The target is aminoglycoside N(6')-acetyltransferase type 1, from Phycisphaerae.

Target sequence: MNIQPYTPTHRAAWLTMRGALYEEEDLNHLDDEIEEITTTGKINGQPYACLLAIDEDERAIGFIELSLRSTAEECTSSPVVYVEGWYVQPDARQRGVGRALMNAACDWGRERGCTEMGSDTQHFNTLSYKAHLAIGFEDAGLVRHFRRSI

Starting minibinder: MLSREEIAREIDRALRPLREESRRYMEEIARSGDPKKIRRLYNRWRRYVKIGGYGELGEWMLRLLRENGYSFEEAREIMAEVWRRFYSEFER

This is the structural model for those sequences.
């Protein structure tokens, strides 16, 4: 298993995995973002990258999407590398792929002057939580933000 | 150099498009009875706010505060409060 930057040969795999991460059936918006990232290196002016985990059969089995932010919640330095998406194929889980992606993301950030990494958890825990909100439960509005030194 | 009140008005004005689109997301979520659709819409909304909030708008806000006499730490704290208030409008 090898962690490498996105190349165009993996666009379809990246799009499919983005759809799985975000539970999207219509992939058009996700593909539009890939187009912006791959043609400009940015989303909305923020530097943005995708790193892929590639197995022995040249199959993409995971990705991590990163941005470079001037500020991030709970982080006190600038710039901060921010994890925008982090996904491993179900059949590749518990094989260290997620950790390898995260280690590569830390390297990406260090190369760009970062000493902190930020992240949040909303896309991991939303469904049952939002179903409760839809039936009238009140929420404290907490988004869990993470940081780590790198 | 803008006063604190003038800065707050500029930030509120700049947030208006993001607030309007967020309201549209919340209205669609409220009409939905399907948990999967609610999750998709909420994830889309959160990504929309992240891209809109931390992209050009976030960089603009940092510049605005720094140019008007706030240190990086002061600007960071003010921006965190701006986003906390924004999310509280839409996560109820």
């Amino acid at each position: 298993m090898n962690i490498q930057p996105y190349t165009p040969t993996h666009r379809a795999a990246w799009l499919t995995m983005r759809g799985a991460l975000y539970e999207e059936e219509d992939l058009n918006h996700l593909d539009d973002e890939i187009e912006e990232i791959t043609t400009t290196g940015k989303i909305n002016g923020q530097p943005y990258a995708c790193l892929l985990a590639i197995d022995e059969d040249e199959r993409a089995i995971g990705f991590i999407e990163l941005s470079l932010r001037s500020t991030a919640e709970e982080c006190t330095s600038s710039p901060v590398v921010y994890v925008e998406g982090w996904y491993v194929q179900p059949d590749a889980r518990q094989r260290g792929v997620g950790r390898a992606l995260m280690n590569a993301a830390c390297d990406w950030g260090r190369e760009r002057g970062c000493t902190e990494m930020g992240s949040d958890t909303q896309h991991f825990n939303t469904l049952s939580y939002k179903a409760h909100l839809a039936i009238g439960f009140e929420d404290a509005g907490l988004v869990r933000h993470f940081r780590r030194s790198i | 150099m803008l006063s604190r009140e003038e800065i707050a008005r500029e930030i509120d004005r700049a947030l208006r498009p993001l607030r309007e689109e967020s309201r549209r997301y919340m209205e669609e979520i409220a009409r939905s009875g399907d948990p999967k659709k609610i999750r998709r819409l909420y994830n889309r909304w959160r990504r929309y706010v992240k891209i809109g909030g931390y992209g050009e708008l976030g960089e603009w806000m940092l510049r605005l505060l720094r140019e008007n006499g706030y240190s990086f730490e002061e600007a960071r704290e003010i921006m965190a409060e701006v986003w906390r208030r924004f999310y509280s409008e839409f996560e109820r």

All structures and binding effects here were computed rather than measured, so they may not hold up in an experiment.

The first design combined Y42F, G52A and Y54F, and the model said the interface was about as strong as before. The binder's loop residue Tyr54 had hydrogen bonded to target Glu73 and, through backbone, to target Gln46. Phe54 lost both bonds but still lay against target Arg69. In a shifted pose, binder Phe42 settled against target Gln122, and binder Ala52 grazed target Asn44. Gains and losses may have cancelled, and none of these substitutions was kept.

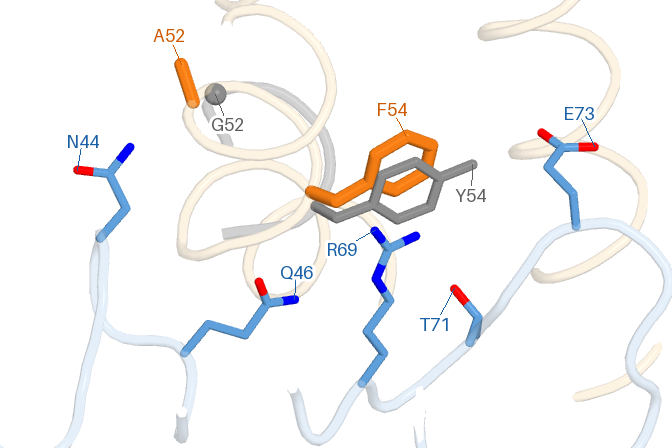
Y54F and G52A near target Asn44, Gln46, Arg69 and Glu73, with old side chains in gray, new ones in orange and target residues in blue. Throughout, dashed lines are the polar contacts of just the one model drawn; the text follows the consensus of the predictions, so the two can differ.

Against the starting sequence, still the best design so far, the E56N variant tied on predicted affinity. Glu56, early in the binder's third helix, had rested on target Asn44 and shared a backbone hydrogen bond with it. The shorter, neutral asparagine kept the contact without the bond, while binder Arg46 traded its contact with target Val143 for a salt bridge to target Asp120. The starting sequence stayed in place.

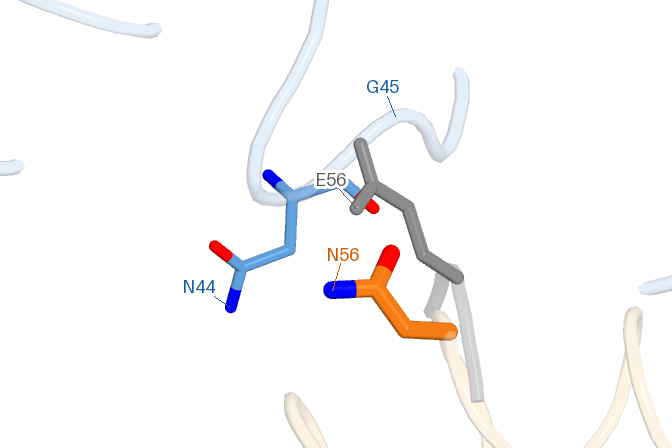
E56N beside target Asn44 and Gly45.

With E59A, the modelled complex weakened. Glu59, also in the binder's third helix, had hydrogen bonded to target Ser70. Alanine has no polar side chain, and only a backbone bond remained. Losing the carboxylate's interaction with the serine was a likely cause, although several packing contacts changed elsewhere too. Glu59 was retained.

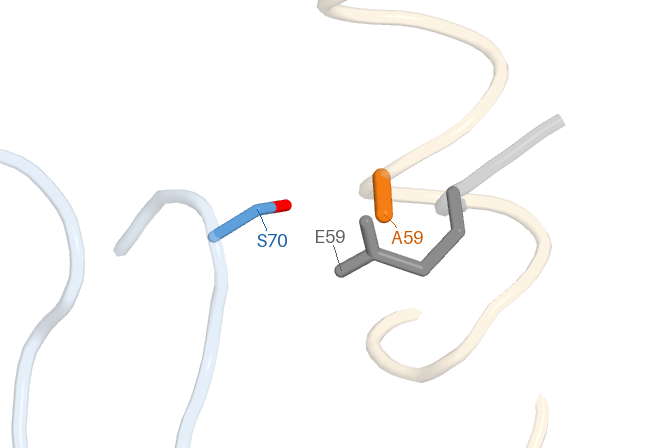
E59A beside target Ser70.

After M26F, Y48L and K50R, the predicted affinity for the target was higher. Lys50, in the binder's second helix, had formed salt bridges with target Glu84 and Asp120 despite sitting near the target's positive Arg69. Arg50 kept that arrangement and added a hydrogen bond to the backbone of target Glu84, as suits a guanidinium group that can donate in several directions.

Binder positions 26 and 48 had no lasting contact with the target before or after. K50R was therefore the visible change at the interface, but the other two could have acted through the binder's fold, so the credit could not be divided. All three were carried forward.

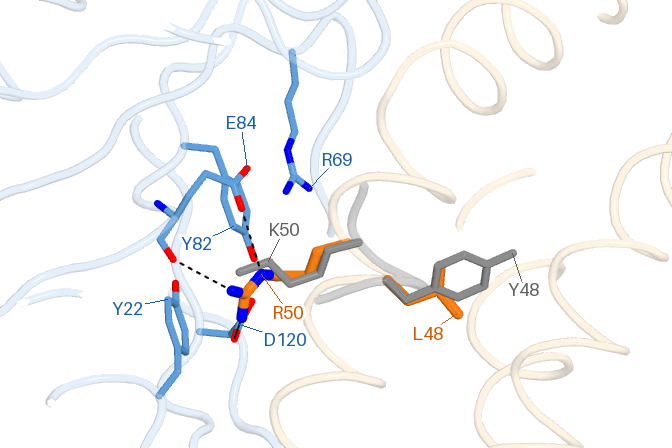
K50R and Y48L with target Tyr22, Arg69, Tyr82, Glu84 and Asp120.

The model said that K36L, R47F and A80S together weakened the interface. Arg47, in the binder's second helix, had lain against target Tyr22 and formed a salt bridge with target Glu33, close to target Arg18. Phe47 touched target Glu33 and Ile43 but could not pair with a charge. Binder Leu36 lost the lysine's faint contact with target Glu25, and binder Ser80 gained a hydrogen bond to target Glu73. That bond apparently did not cover the losses, and the set was dropped.

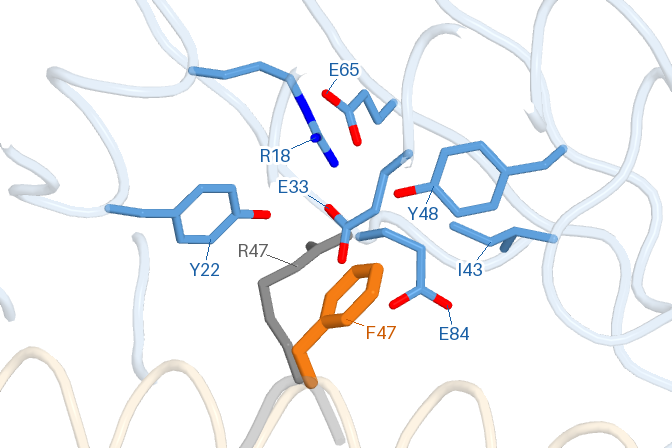
R47F among target Arg18, Tyr22, Glu33 and Ile43.

Against the best design so far, the R76E variant lost heavily on predicted affinity. Both side chains at this position in the binder's fourth helix rested on target Thr76, and the only contact lost was between binder Arg39 and target Glu23. That hardly explained so large a drop. Reversing a charge may have been costly against a site with many acidic residues, but that is an inference. Arg76 stayed.

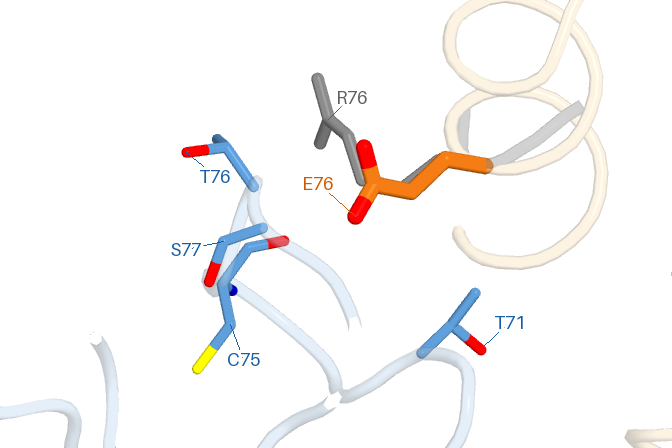
R76E near target Thr71, Cys75, Thr76 and Ser77.

Owing to R47F alone, the predicted complex weakened. The ring again lay against target Glu33 and Ile43, replacing the arginine's salt bridge to Glu33 and its contact with target Tyr22. Binder Leu62 also came away from target Thr71. This substitution was thus unfavorable without K36L or A80S, probably because it put a nonpolar ring beside a carboxylate, and it was not kept.

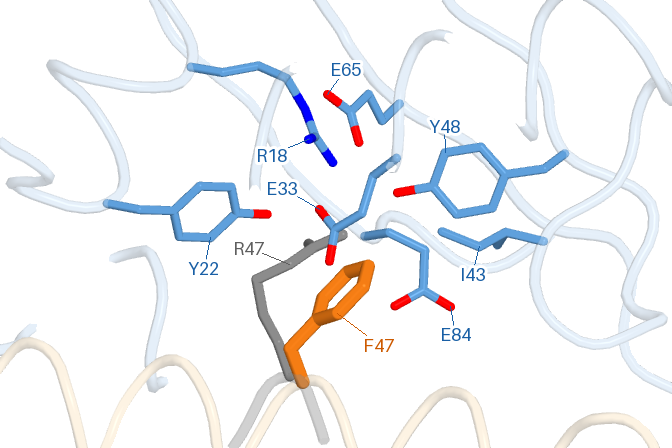
R47F with target Arg18, Tyr22, Glu33 and Ile43 around it.

After Y54Q, the computed affinity was about the same. Binder Tyr54 had leaned on target Arg69 and hydrogen bonded to target Glu73, whereas glutamine only brushed those residues and target His145. Meanwhile, binder Arg50 gained contact with target Tyr82, and binder Tyr87 with target Val143. Along with the earlier design containing Y54F, this suggested that the tyrosine's hydrogen bond was dispensable. With no gain to show, Tyr54 remained.

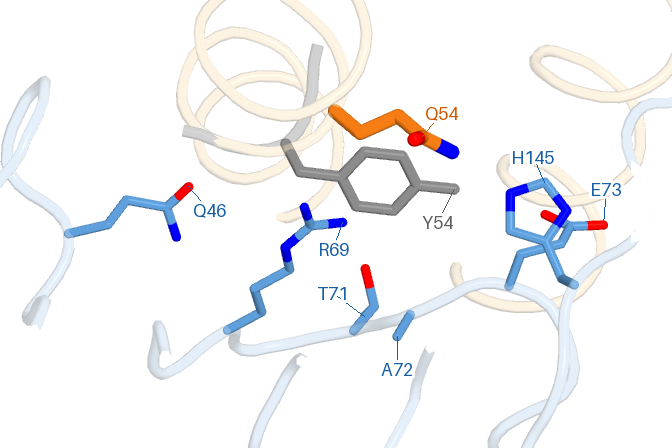
Y54Q near target Arg69, Glu73 and His145.

E56N was then tried on the design carrying M26F, Y48L and K50R, and the model said it strengthened the interface. Binder Asn56 gave up the glutamate's backbone bond to target Asn44 and only skimmed target Asn44 and Gln46. The pose shifted, bringing binder Lys36, Arg46 and Arg47 against target Glu23, Asp120 and Leu30, respectively. Binder Arg50 lost its salt bridge to target Asp120 and its bond to the backbone of target Glu84.

Loosening one contact may have let the second helix seat more favorably. Since the same substitution had tied earlier, its effect seemed to depend on the surrounding sequence. E56N was carried forward.

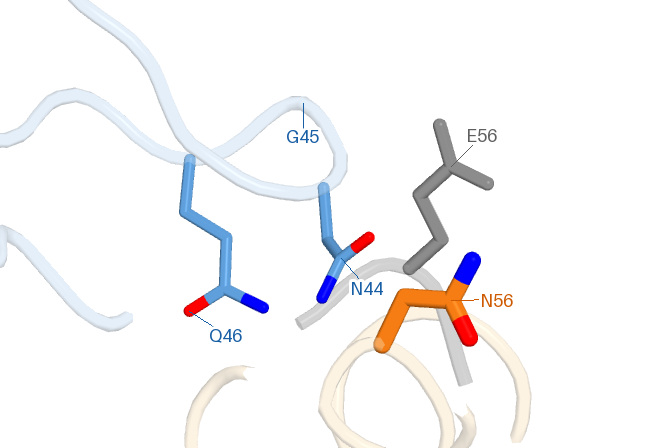
E56N beside target Asn44, Gly45 and Gln46.

Compared with the best design so far, the Y87H variant lost on predicted affinity. Tyr87, in the binder's fourth helix, had rested against target His145, and the smaller histidine found no stable partner. Binder Lys36 and Arg40 also lost contact with target Glu23, as did binder Arg46 its packing with target Asp120. The tyrosine's longer reach may have helped hold the binder in position, and it was retained.

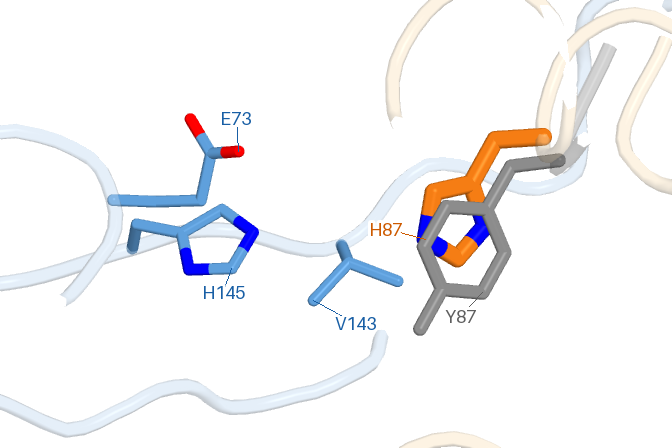
Y87H near target Glu73, Val143 and His145.

With I38A, R44K and E59F, the modelled complex weakened sharply. Binder Ala38 lost a marginal contact with target Phe124. Binder Arg44 had formed a salt bridge with target Glu24, but in the shifted pose Lys44 turned to target Asp26 and His29. Binder Phe59 spread over target Leu68, Arg69, Ser70 and Pro79, giving up the glutamate's hydrogen bonds to Ser70. Nonpolar bulk seemed a poor exchange for those bonds, though no single substitution could be blamed. All three were discarded.

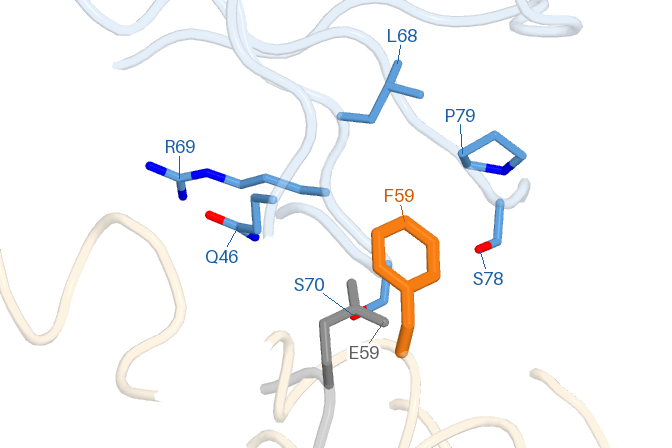
E59F among target Leu68, Arg69, Ser70 and Pro79.

After R40K, N43W and I51Y, all in the binder's second helix, the expected affinity was lower. Binder Ile51 had nestled among target Ile43, Tyr48 and Glu84, with a backbone bond to target Asn44. Tyr51 still touched Ile43 but reached toward target Arg18 and Glu33. Binder Trp43 added contacts with target Leu21 to the existing one with target Tyr22, and binder Lys40 exchanged contact with target Glu24 for a salt bridge to target Glu25.

The pose moved, and binder Arg50 lost its contacts with target Arg69 and Tyr82. The larger aromatics may have displaced the helix. This set was also left behind.

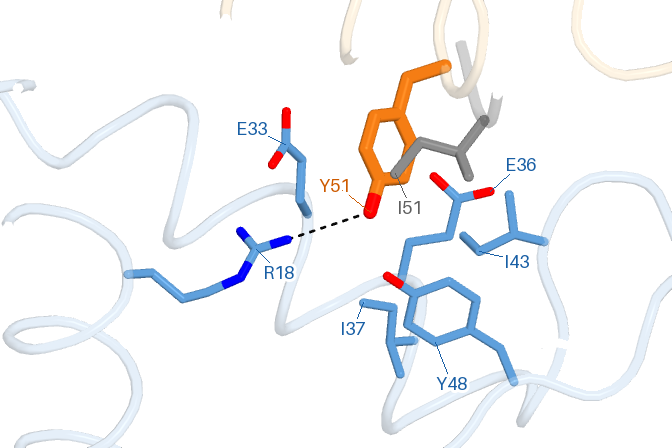
I51Y near target Arg18, Glu33, Ile43 and Tyr48, with the old binder laid onto the new pose.

The model said G53K strengthened the interface. Neither glycine nor lysine at this binder loop position made a persistent contact with the target, so the contacts offered no explanation. Lysine might have restricted a flexible loop or added long-range attraction to the target's acidic residues. G53K joined the best design so far.

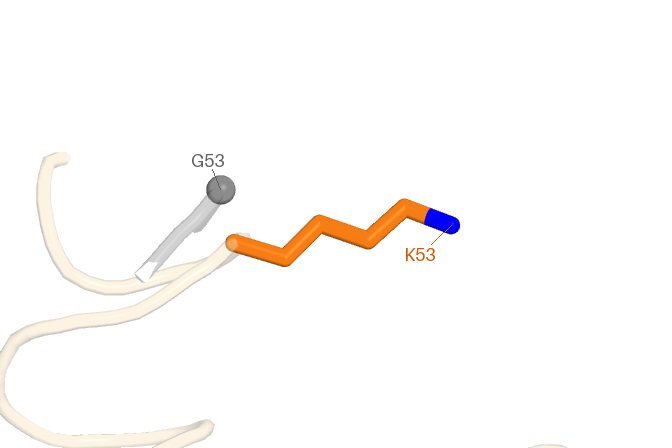
G53K, with no target residue close enough to be drawn.

Against that design, the variant with R76F, E89M and F90L lost by a wide margin on predicted affinity. Binder Phe76 touched target Thr71 and Ser77 as well as Thr76, while binder positions 89 and 90 stayed out of regular contact. The pose shifted, and binder Arg44 lost packing and Arg47 a salt bridge with target Glu24. Given R76E, removing Arg76 was a reasonable suspect, but effects of the other two on the fold could not be excluded. None was kept.

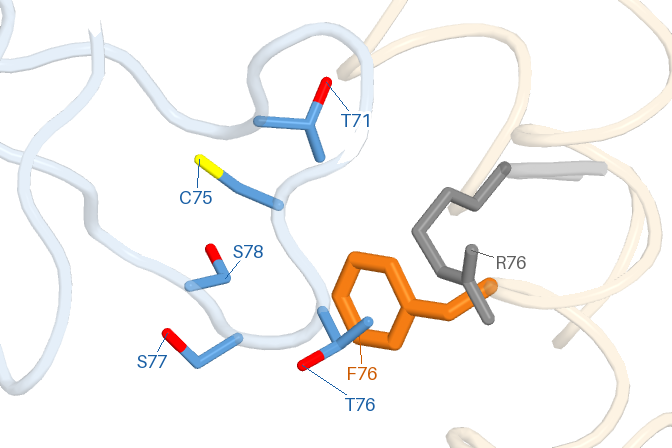
R76F near target Thr71, Thr76 and Ser77.

Owing to R40I, R46Y and R50D, the predicted complex became much weaker. Binder Arg46 and Arg50 had formed salt bridges with target Asp120 and Glu84, respectively. Tyr46 managed a hydrogen bond to Asp120, and Asp50 paired with target Arg69 but brought a negative charge close to both acids. Binder Ile40 kept contact with target Glu23 and lost target Glu24. The pose shifted, and pairing with one target arginine apparently could not make up for removing three binder arginines from an acidic surface. The set was rejected.

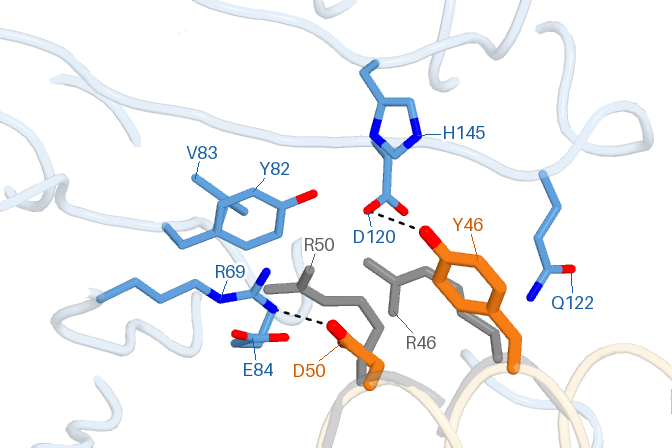
R50D and R46Y with target Arg69, Tyr82, Glu84 and Asp120.

After E59D, the computed affinity was lower. Binder Glu59 had lain along target Gln46 and hydrogen bonded to both the side chain and the backbone of target Ser70. Asp59 bonded to Gln46 and Ser70 but missed the serine's backbone. Because aspartate has the same charge and is one methylene shorter, reach seemed to matter here. Glu59 stayed.

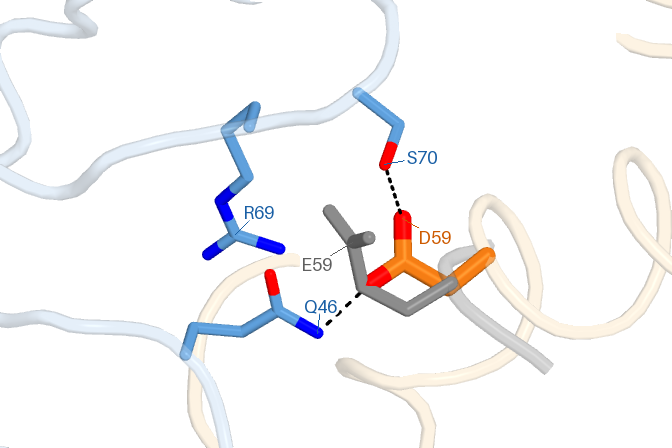
E59D beside target Gln46, Arg69 and Ser70.

According to the model, R39P, R50Y and N56S greatly weakened the interface. Binder Pro39 lost the arginine's salt bridge to target Glu23, and proline also tends to disturb a helix. Binder Tyr50 lay against target Arg69 and hydrogen bonded to target His145, giving up the salt bridge to target Glu84. Binder Ser56, like the asparagine, had only a glancing contact with target Asn44. The pose shifted, plausibly because two charge pairs were gone, and these substitutions were dropped.

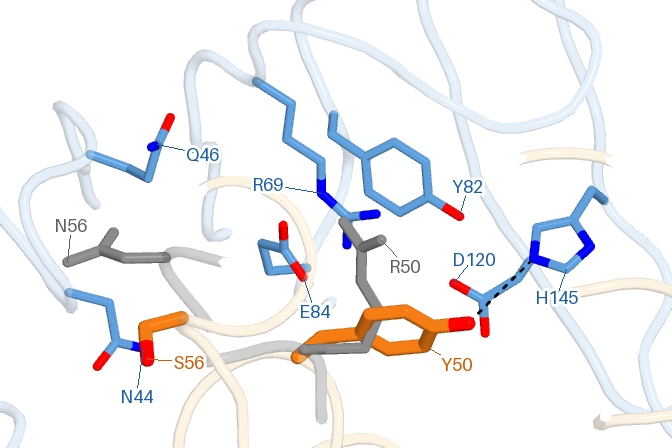
R50Y and N56S with target Asn44, Arg69, Glu84 and His145.

Against the best design so far, the E59K variant lost badly on predicted affinity. Binder Lys59 made neither of the glutamate's hydrogen bonds to target Ser70 and merely grazed target Gly45. In the altered pose, binder Arg50 regained its salt bridge to target Asp120, but binder Leu62 left target Thr71. Lysine's charged amine cannot accept hydrogen bonds, which fitted the poor showing of the other replacements here. It was not adopted.

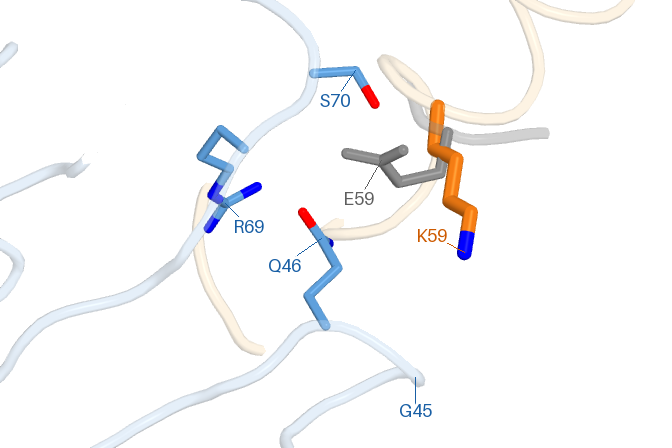
E59K near target Gly45, Gln46, Arg69 and Ser70.

The best design overall carried M26F, Y48L, K50R, G53K and E56N. It was predicted to bind far better than the starting sequence, and its interface was modelled with confidence.

Final sequence: MLSREEIAREIDRALRPLREESRRYFEEIARSGDPKKIRRLYNRWRRLVRIGKYGNLGEWMLRLLRENGYSFEEAREIMAEVWRRFYSEFER

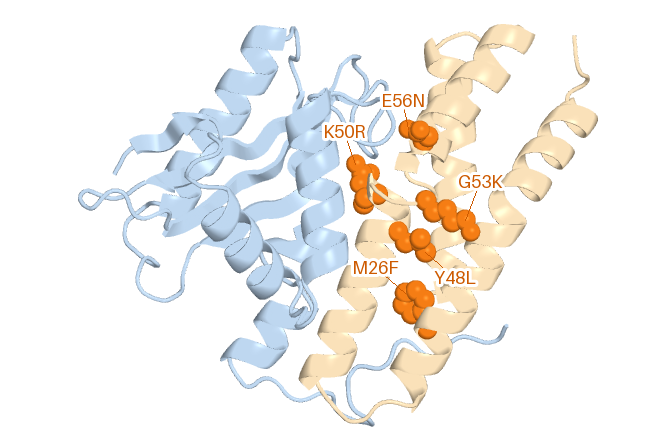
The whole final complex, with the target in pale blue, the binder in pale orange and the side chains that differ from the start as orange spheres.

The predictions favored a positively charged second helix facing the target's acidic residues. Binder Arg39 paired with target Glu23, binder Arg44 and Arg47 with target Glu24, binder Arg46 with target Asp120, and binder Arg50 with target Glu84. Among them sat the more compact binder residues Asn43, bonded to the backbone of target Leu21 and Tyr22, and Ile51, against target Ile43. Beyond that helix, the model preferred glutamate at binder position 59, long enough to bond fully with target Ser70, along with arginine at 76 and tyrosine at 87. Binder Leu62 and Phe72 supplied nonpolar contact around target Thr71.

Binder position 54 was tolerant, while Lys53 and, in the later background, Asn56 improved predicted binding with little or no direct contact. The predictions argued against shortening, removing or reversing the acidic side chain at binder position 59, placing an acid at 76, and putting phenylalanine at 47. Combinations that swapped other interface arginines for aromatic, acidic or proline residues also fared poorly, even when the replacements made new contacts.